NanR and a nanobody: sixteen positions of judgment at a helical site

Target, the transcriptional regulator NanR from Eubacteriales (possibly a single domain of it): MTIKKNLDIIVYEKIKDSLINGEYLPGVKISLDELAEKYGVSRTPVIQATKLLANERILDVKCNGSISVPQYNDKQIRDICTARMLVERFAVMEICDRKDREAVQILKESALLAADYYQQGDYLMFCKEDLHFHKAMVSMTENECLCDIFKSIQGRLLVAMKIALCPQPRLIKSSSNEHLELCERLGKFDKAGAVSLIERHIFSLRGKILELA
Starting nanobody: QVQLQESGGGLVQAGGSLRLSCAASGRTFDLDAMGWFRQAPGKEREFVAAIDSDNGRTYDADSVKGRFAISRDNAKNTVYLQMNSLKPEDTAVYYCAAAKNLVYYRRAEEYDYWGQGTQVTVSS

In silico complex, binder last:
């Protein structure tokens, strides 16, 4: 029967939206009863949804059943950034080597939309579009394995970016322009310049997250 | 493993409106996007519109921009195509499509799952 499965997925999406909207800060404990009450459902779909989120590393579920939003130490943030650099650097090189003008157009559209969200003060939508830009860039490799690798770390990227943005929206101002600058290098198929920019972009985020700790 | 069912096609006068629906069932959890393509007799399947799962961003073909609007109801796993100001050249079989890993949204070969199609006929 699909009814119970659909409810699990609906609750999964609602919890994920709540995290993106900043309703729970990193390190905060989350009550199953509170979530069930909030979404008007029993505990069962909430338990299933939180297990799905834990598999994506968006939530921590401990053996005693307690649920929390992950809080990353310096090593964990460095590991996320290292994984990003390996995958995203390759994607940038592939776009340049193939002279993929369609990819550049798609990325530029995403960068412009993110910049528009930032100018409107819609920092949550900025963060969603920022994540989309990087996912799209990896997808342009047309390598299913790399896409799966990047998807497996997206939950941790979401949580890490929320730490950077939640208390200090002005720290993301330079990031709103960095995607446009990257697209300028990609448009010229300047491989060395584009690789340098993506590496600097990722390293800058690590520095910002660690400064807030 | 994903099944797509279109509905809402039919005959309409030029200048009229029609709303297509596409219900998705099965393993829809990890789909990146859903969209619409159309195929007129003797022509290749062409992109109409798509909607991204992550941020709800929509994409439109230039030939339908300002006239068609794609939207999604996540609670129903259903995507809609609102078609306004219809022209005889919009006559085609409209196909719903879905993809797991999508970035080149205009390319039909990038979509993993397809519906059976629904006929839209616009008379002069």
């Amino acid at each position: 029967m699909t009814i119970k499965k659909n409810l699990d997925i609906i609750v999964y999406e609602k919890i994920k939206d709540s995290l993106i909207n900043g309703e729970y800060l990193p390190g905060v404990k989350i009550s199953l009863d509170e979530l069930a009450e909030k979404y008007g459902v029993s505990r069962t779909p909430v338990i299933q949804a939180t297990k799905l989120l834990a598999n994506e590393r968006i939530l921590d579920v401990k053996c005693n059943g307690s649920i929390s939003v992950p809080q990353y130490n310096d090593k964990q943030i460095r590991d996320i950034c290292t994984a990003r650099m390996l995958v995203e650097r390759f994607a940038v090189m592939e776009i340049c080597d193939r002279k993929d003008r369609e990819a550049v157009q798609i990325l530029k559209e995403s960068a412009l939309l993110a910049a528009d969200y930032y100018q409107q003060g819609d920092y949550l939508m900025f963060c969603k579009e920022d994540l989309h830009f990087h996912k799209a860039m990896v997808s342009m490799t047309e390598n299913e394995c790399l896409c799966d690798i990047f998807k497996s770390i997206q939950g941790r990227l979401l949580v890490a970016m929320k730490i950077a943005l939640c208390p200090q929206p002005r720290l993301i101002k330079s990031s709103s322009n960095e995607h446009l600058e990257l697209c300028e290098r990609l448009g010229k198929f300047d491989k060395a310049g584009a690789v340098s920019l993506i590496e600097r972009h990722i390293f800058s985020l690590r520095g910002k997250i660690l400064e807030l700790a | 493993q994903v099944q797509l069912q279109e509905s809402g096609g039919g005959l309409v006068q030029a200048g009229g409106s029609l709303r297509l629906s596409c219900a998705a069932s099965g393993r829809t959890f990890d789909l990146d996007a859903m969209g619409w393509f159309r195929q007129a007799p003797g022509k290749e399947r062409e992109f109409v519109a798509a909607i991204d799962s992550d941020n709800g961003r929509t994409y439109d073909a230039d030939s339908v921009k300002g006239r068609f609007a794609i939207s999604r109801d996540n609670a129903k796993n259903t995507v809609y195509l609102q078609m306004n100001s219809l022209k005889p050249e919009d006559t085609a079989v409209y196909y719903c499509a879905a993809a797991k890993n999508l970035v080149y949204y205009r390319r039909a070969e990038e979509y993993d799952y397809w519906g059976q199609g629904t006929q839209v006929t616009v008379s002069s």

The site on NanR is mostly helical, with a few loop residues. It mixes greasy side chains (I9, Y12, L113, M140), acids (E102, E109, E129, E142) and bases (K135, K151), with H132 among them. Residues are numbered sequentially along each chain, not by an antibody scheme. No one has measured binding here: structures and effects alike come from a structure prediction model. Each mutant is compared with the parent, the best design so far, which at first is the starting nanobody.

Mutant 1. What does the swap N55D, a neutral amide to an acid in CDR2, do to the parent? Prediction: it is expected to leave binding about unchanged, so the parent stays. N55 hydrogen-bonds to target E129; D55 only grazes target H132. The likely reason for the lost bond is that two acids repel. Elsewhere, binder R106 gains a salt bridge with target E109 and R107 packs against E102, while R107 loses its salt bridge with E142, F29 leaves I9 and R57 leaves L113.

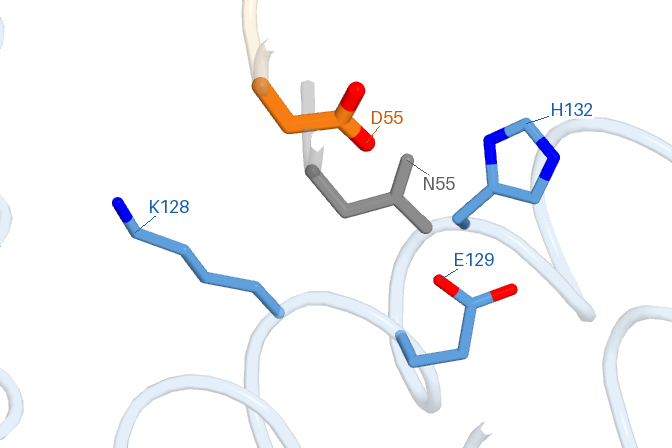
Close-up of N55D with target K128, E129 and H132; the old side chain is gray, the new one orange and the target's residues blue. Only one of the repeated predictions is pictured each time, with dashes for its possible hydrogen bonds; the text goes by what most predictions agree on, which may be fewer bonds.

Mutant 2. In CDR3, how does E109D, which keeps the acid but shortens it, compare with the parent? Prediction: little change is expected, and the parent stays. Neither E109 nor D109 holds a lasting contact with the target, which probably explains the small effect. The one difference is that binder Y104 no longer packs against target E142.

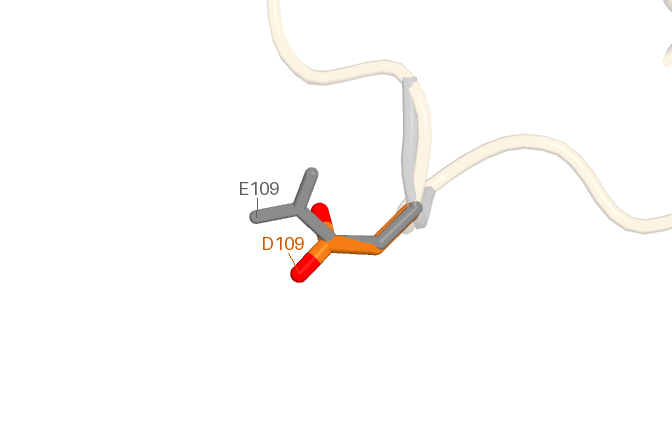
Close-up of E109D; no target residue is close enough to be drawn.

Mutant 3. What follows from R57E, a reversal of charge in CDR2? Prediction: it is predicted to weaken binding severely, and the parent stays. R57 packs against target L113 and forms a salt bridge with target E129. For E57 the model finds no arrangement it trusts, so there are no new contacts to read. Losing the positive charge that faces E129 is a plausible cause.

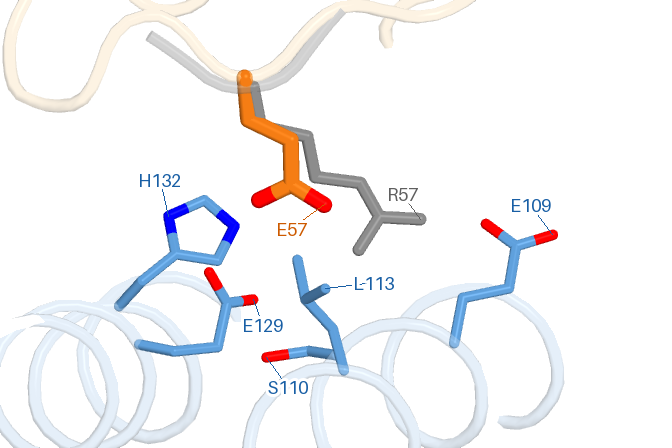
Close-up of R57E, laid onto the earlier design's pose, with target E109, S110, L113, E129 and H132.

Mutant 4. Does K100W, a base to a large aromatic in CDR3, change the parent's standing? Prediction: binding is expected to stay about the same, and the parent is kept. K100 meets target K151 through a hydrogen bond from its backbone, not its side chain. W100 makes no lasting contact, though binder R107 now packs against target E102. The contacts do not show why the loss costs so little.

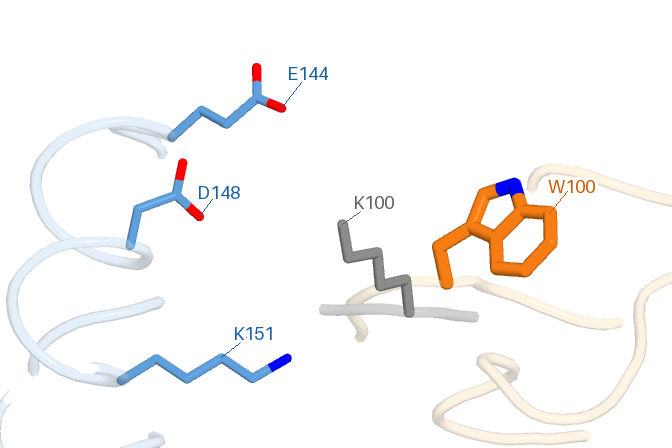
Close-up of K100W with target E144, D148 and K151.

Mutant 5. Position 57 again: what does R57Y, a base to a neutral aromatic, do? Prediction: it is expected to hurt badly, so the parent keeps R57. The contacts at stake are the same, packing on target L113 and the salt bridge with target E129, and again the model cannot settle the complex. Tyrosine is uncharged, so, as with R57E, the missing positive charge may be to blame.

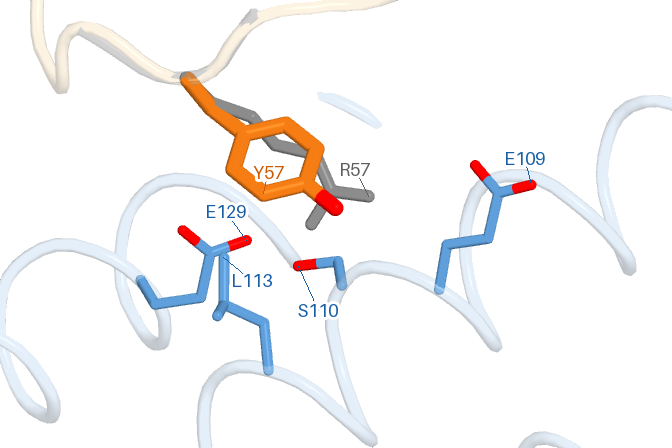
Close-up of R57Y, laid onto the earlier design's pose, with target E109, S110, L113 and E129.

Mutant 6. V103L makes a greasy CDR3 side chain slightly larger; how does it fare? Prediction: it is predicted to weaken binding severely, and V103 stays in the parent. V103 packs against target A136, S139 and M140. With L103 the model gives no dependable placement, so its contacts cannot be compared. The added bulk may not fit.

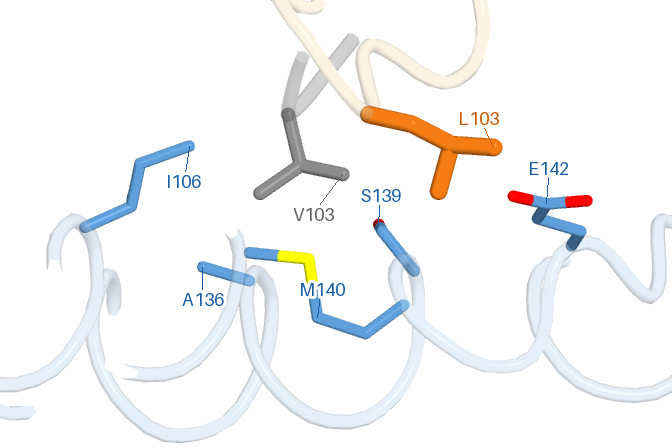
Close-up of V103L with target I106, A136, S139, M140 and E142.

Mutant 7. What is the effect of E110K, which turns an acid into a base in CDR3? Prediction: it is predicted to strengthen binding, and K110 is carried forward in a new parent. E110 sits near target E142, acid beside acid; K110 forms a salt bridge with it, so opposite charges probably help. Binder K100 also gains a salt bridge with E144, D54 packs against K135 and A75 against I10, while R107 gives up its salt bridge with E142.

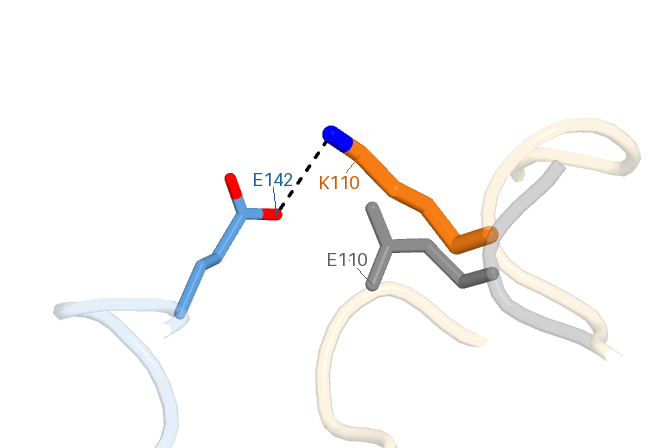
Close-up of E110K with target E142.

Mutant 8. In the K110 parent, what does D30R, another charge reversal, do in CDR1? Prediction: almost no effect on binding is expected, and the parent stays. Neither D30 nor R30 has a lasting partner on the target, so the change of charge probably has little to act on. Binder A75 does lose its packing on target I10.

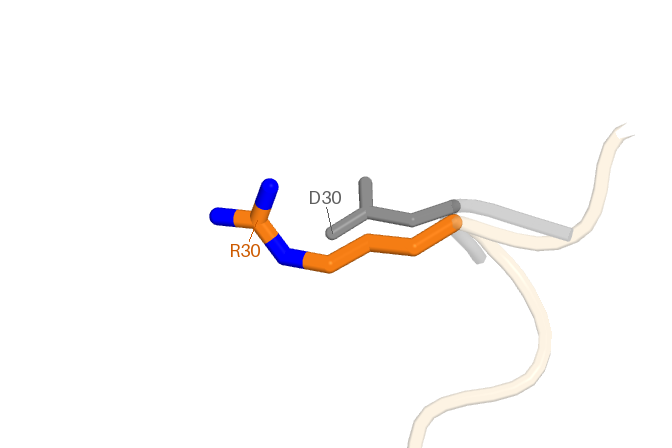
Close-up of D30R; no target residue is close enough to be drawn.

Mutant 9. How does V103W, with a far larger aromatic side chain, compare with the parent? Prediction: it is expected to hurt badly, and V103 remains. W103 still packs against target S139 and M140 but loses A136. Binder D52 gains a hydrogen bond to H132, yet F29 leaves Y12 and D54 no longer packs against K135. Excess size is again the likely problem.

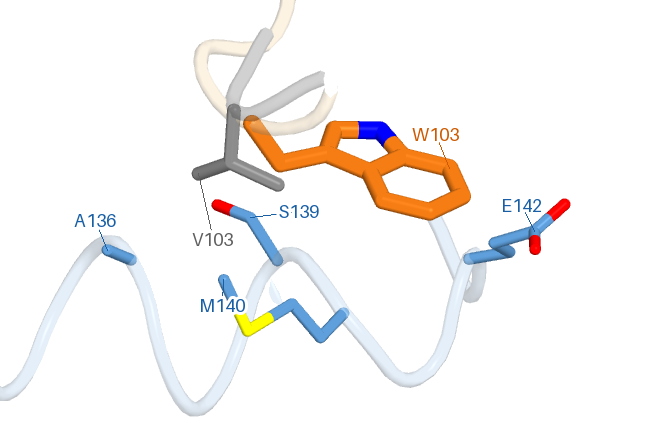
Close-up of V103W with target A136, S139, M140 and E142.

Mutant 10. In CDR1, what does D32Y, an acid to a neutral aromatic, do? Prediction: it is predicted to weaken binding, so D32 stays in the parent. D32 forms a salt bridge with target K135; Y32, which has no charge to offer, makes no lasting contact. Binder D30 now packs against target I9, but F29 loses both I9 and Y12, and K100 loses its salt bridge with E144. The harm may come from any of these losses.

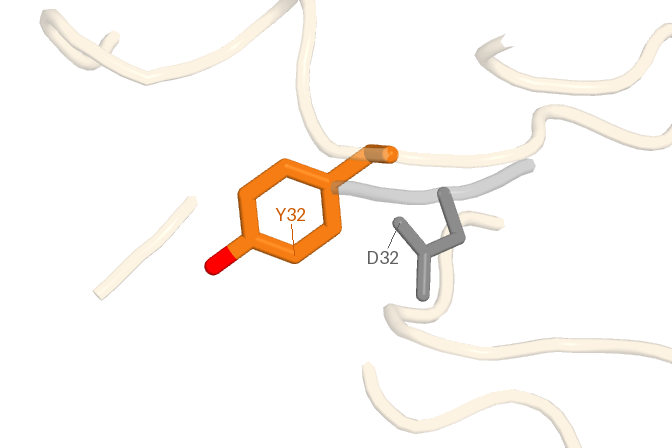
Close-up of D32Y, with the old binder laid onto the new pose; no target residue is close enough to be drawn.

Mutant 11. Y104Q replaces a CDR3 aromatic with a polar, flexible side chain; what happens? Prediction: a severe loss of binding is expected, and Y104 stays. Y104 hydrogen-bonds to target D100 and packs against D100, E102, A103, I106, M140 and E142. Q104 keeps only E102, probably because it lacks the broad ring. Binder D54 and A75 also lose their packing on K135 and I10.

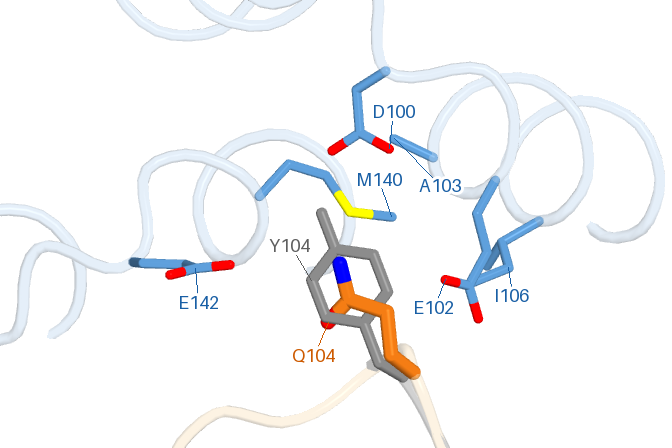
Close-up of Y104Q with target D100, E102, A103, I106, M140 and E142.

Mutant 12. Does V103F, an aromatic smaller than tryptophan, suit position 103? Prediction: it is predicted to weaken binding, though less drastically than V103L or V103W, and the parent stays. F103 packs against target H132, K135, A136 and S139 but loses M140. Binder N101 gains a hydrogen bond to K151, while D54 stops packing on K135. More neighbors do not rescue it, which is consistent with too much bulk, though the harm does not simply rise with size.

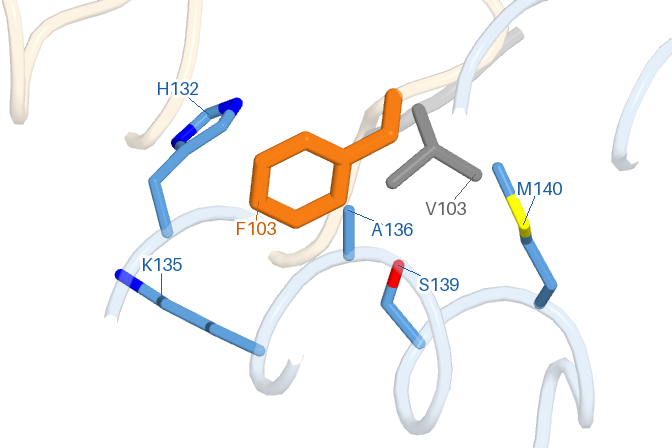
Close-up of V103F with target H132, K135, A136, S139 and M140.

Mutant 13. What if Y104 becomes greasy but not aromatic, as in Y104L? Prediction: it is expected to hurt badly, and the parent keeps Y104. The same wide set of contacts around target D100, E102 and M140 is at stake, and the model reaches no placement it can stand behind. Leucine, like glutamine, lacks the aromatic ring, a likely shared cause.

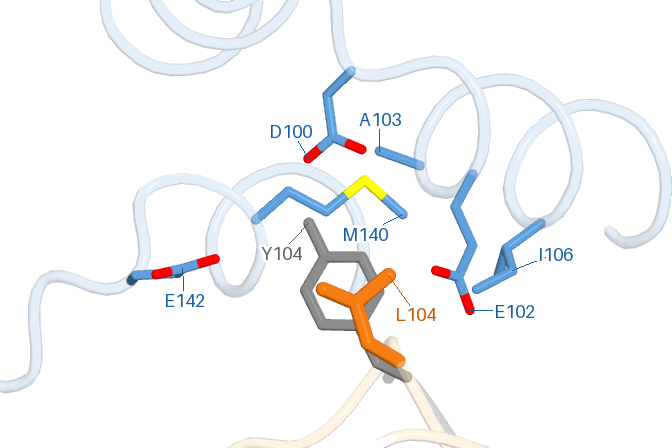
Close-up of Y104L with target D100, E102, A103, I106, M140 and E142.

Mutant 14. V103A trims the same CDR3 side chain; how does it compare? Prediction: it is expected to help, and A103 joins K110 in the new parent. A103 still packs against target S139 and M140, giving up only A136. Binder N101 gains a hydrogen bond to K151, and K110 now packs against E142 as well. A smaller side chain probably fits this spot better.

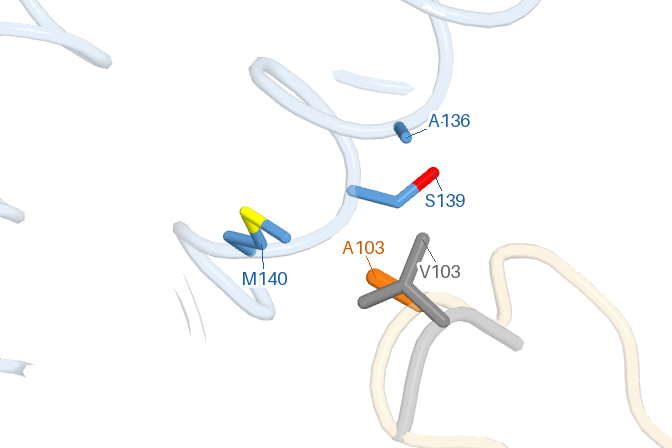
Close-up of V103A with target A136, S139 and M140.

Mutant 15. What does D52Y, an acid to an aromatic in CDR2, do to the A103/K110 parent? Prediction: it is predicted to strengthen binding, and Y52 is carried forward. D52 hardly meets target H132, whereas Y52 packs against it, a plausible aromatic pairing. Binder D54 also gains packing and a hydrogen bond with H132. The price is R57's salt bridges with E109 and E129, and a backbone-to-backbone hydrogen bond between A75 and N6.

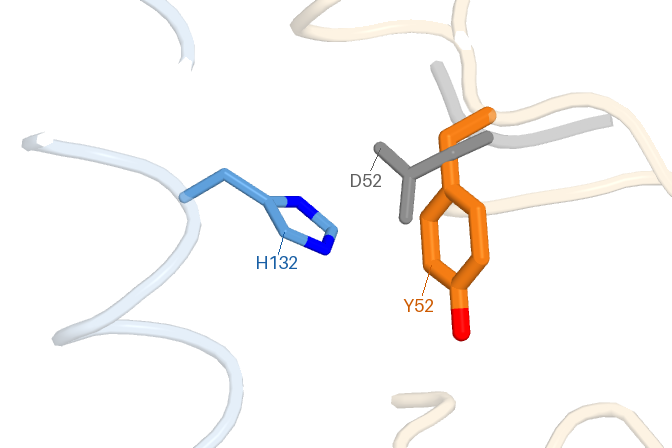
Close-up of D52Y with target H132.

Mutant 16. Would a large aromatic at the nearby CDR2 position, D54W, change the new parent's standing? Prediction: it is expected to hurt, so D54 stays. D54 hydrogen-bonds to and packs against target H132 and forms a salt bridge with K135; W54 packs against L131 instead. Binder R57 regains its salt bridge with E129 and packs against E129 and H132, but N55 loses its hydrogen bond to E129. Tryptophan cannot replace the lost negative charge, which may be why.

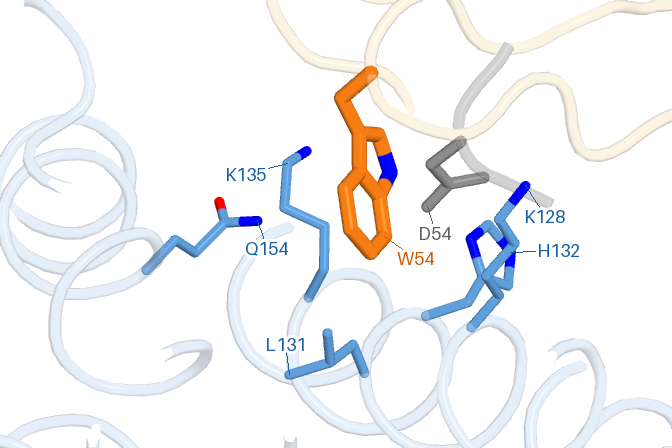
Close-up of D54W with target K128, L131, H132, K135 and Q154.

The best design overall is the parent left standing, E110K/V103A/D52Y, predicted to bind far better than the starting nanobody: QVQLQESGGGLVQAGGSLRLSCAASGRTFDLDAMGWFRQAPGKEREFVAAIYSDNGRTYDADSVKGRFAISRDNAKNTVYLQMNSLKPEDTAVYYCAAAKNLAYYRRAEKYDYWGQGTQVTVSS

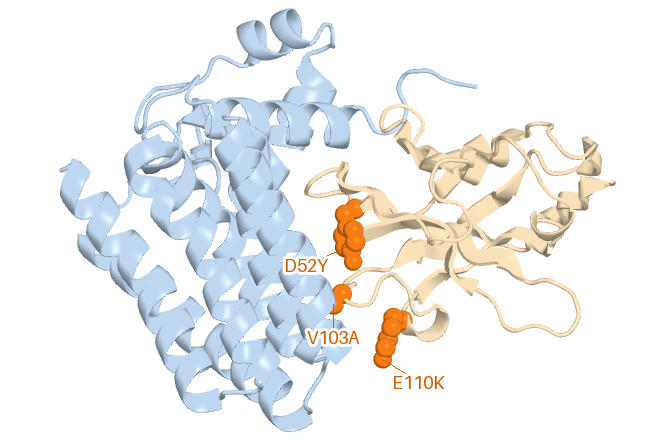
The whole final complex, target pale blue and binder pale orange, with the side chains that differ from the start as orange spheres.

What does this target want from a binder? The predictions favor a tyrosine at 104, spread over target D100, E102, A103, M140 and E142; both replacements tried there are expected to cost a great deal. Beside it, position 103 wants a small side chain against S139 and M140: alanine is favored over valine, while leucine, phenylalanine and tryptophan are all expected to hurt.

Charge should complement the target. A lysine at 110 suits E142, and acids at 32 and 54 suit K135, though each of these rests on one swap. Arginine at 57 is worth keeping, since glutamate and tyrosine are both predicted to do serious harm. Its salt bridge with E129 cannot be the whole story, because the final design lacks it and still packs R57 against L113. At 52, an aromatic against H132 is favored, again on a single swap.

Positions 30, 55, 100 and 109 look tolerant of the one swap tried at each, in the parent of the time. The things to avoid are bulk at 103, loss of the ring at 104, loss of the positive charge at 57, and an acid facing E142.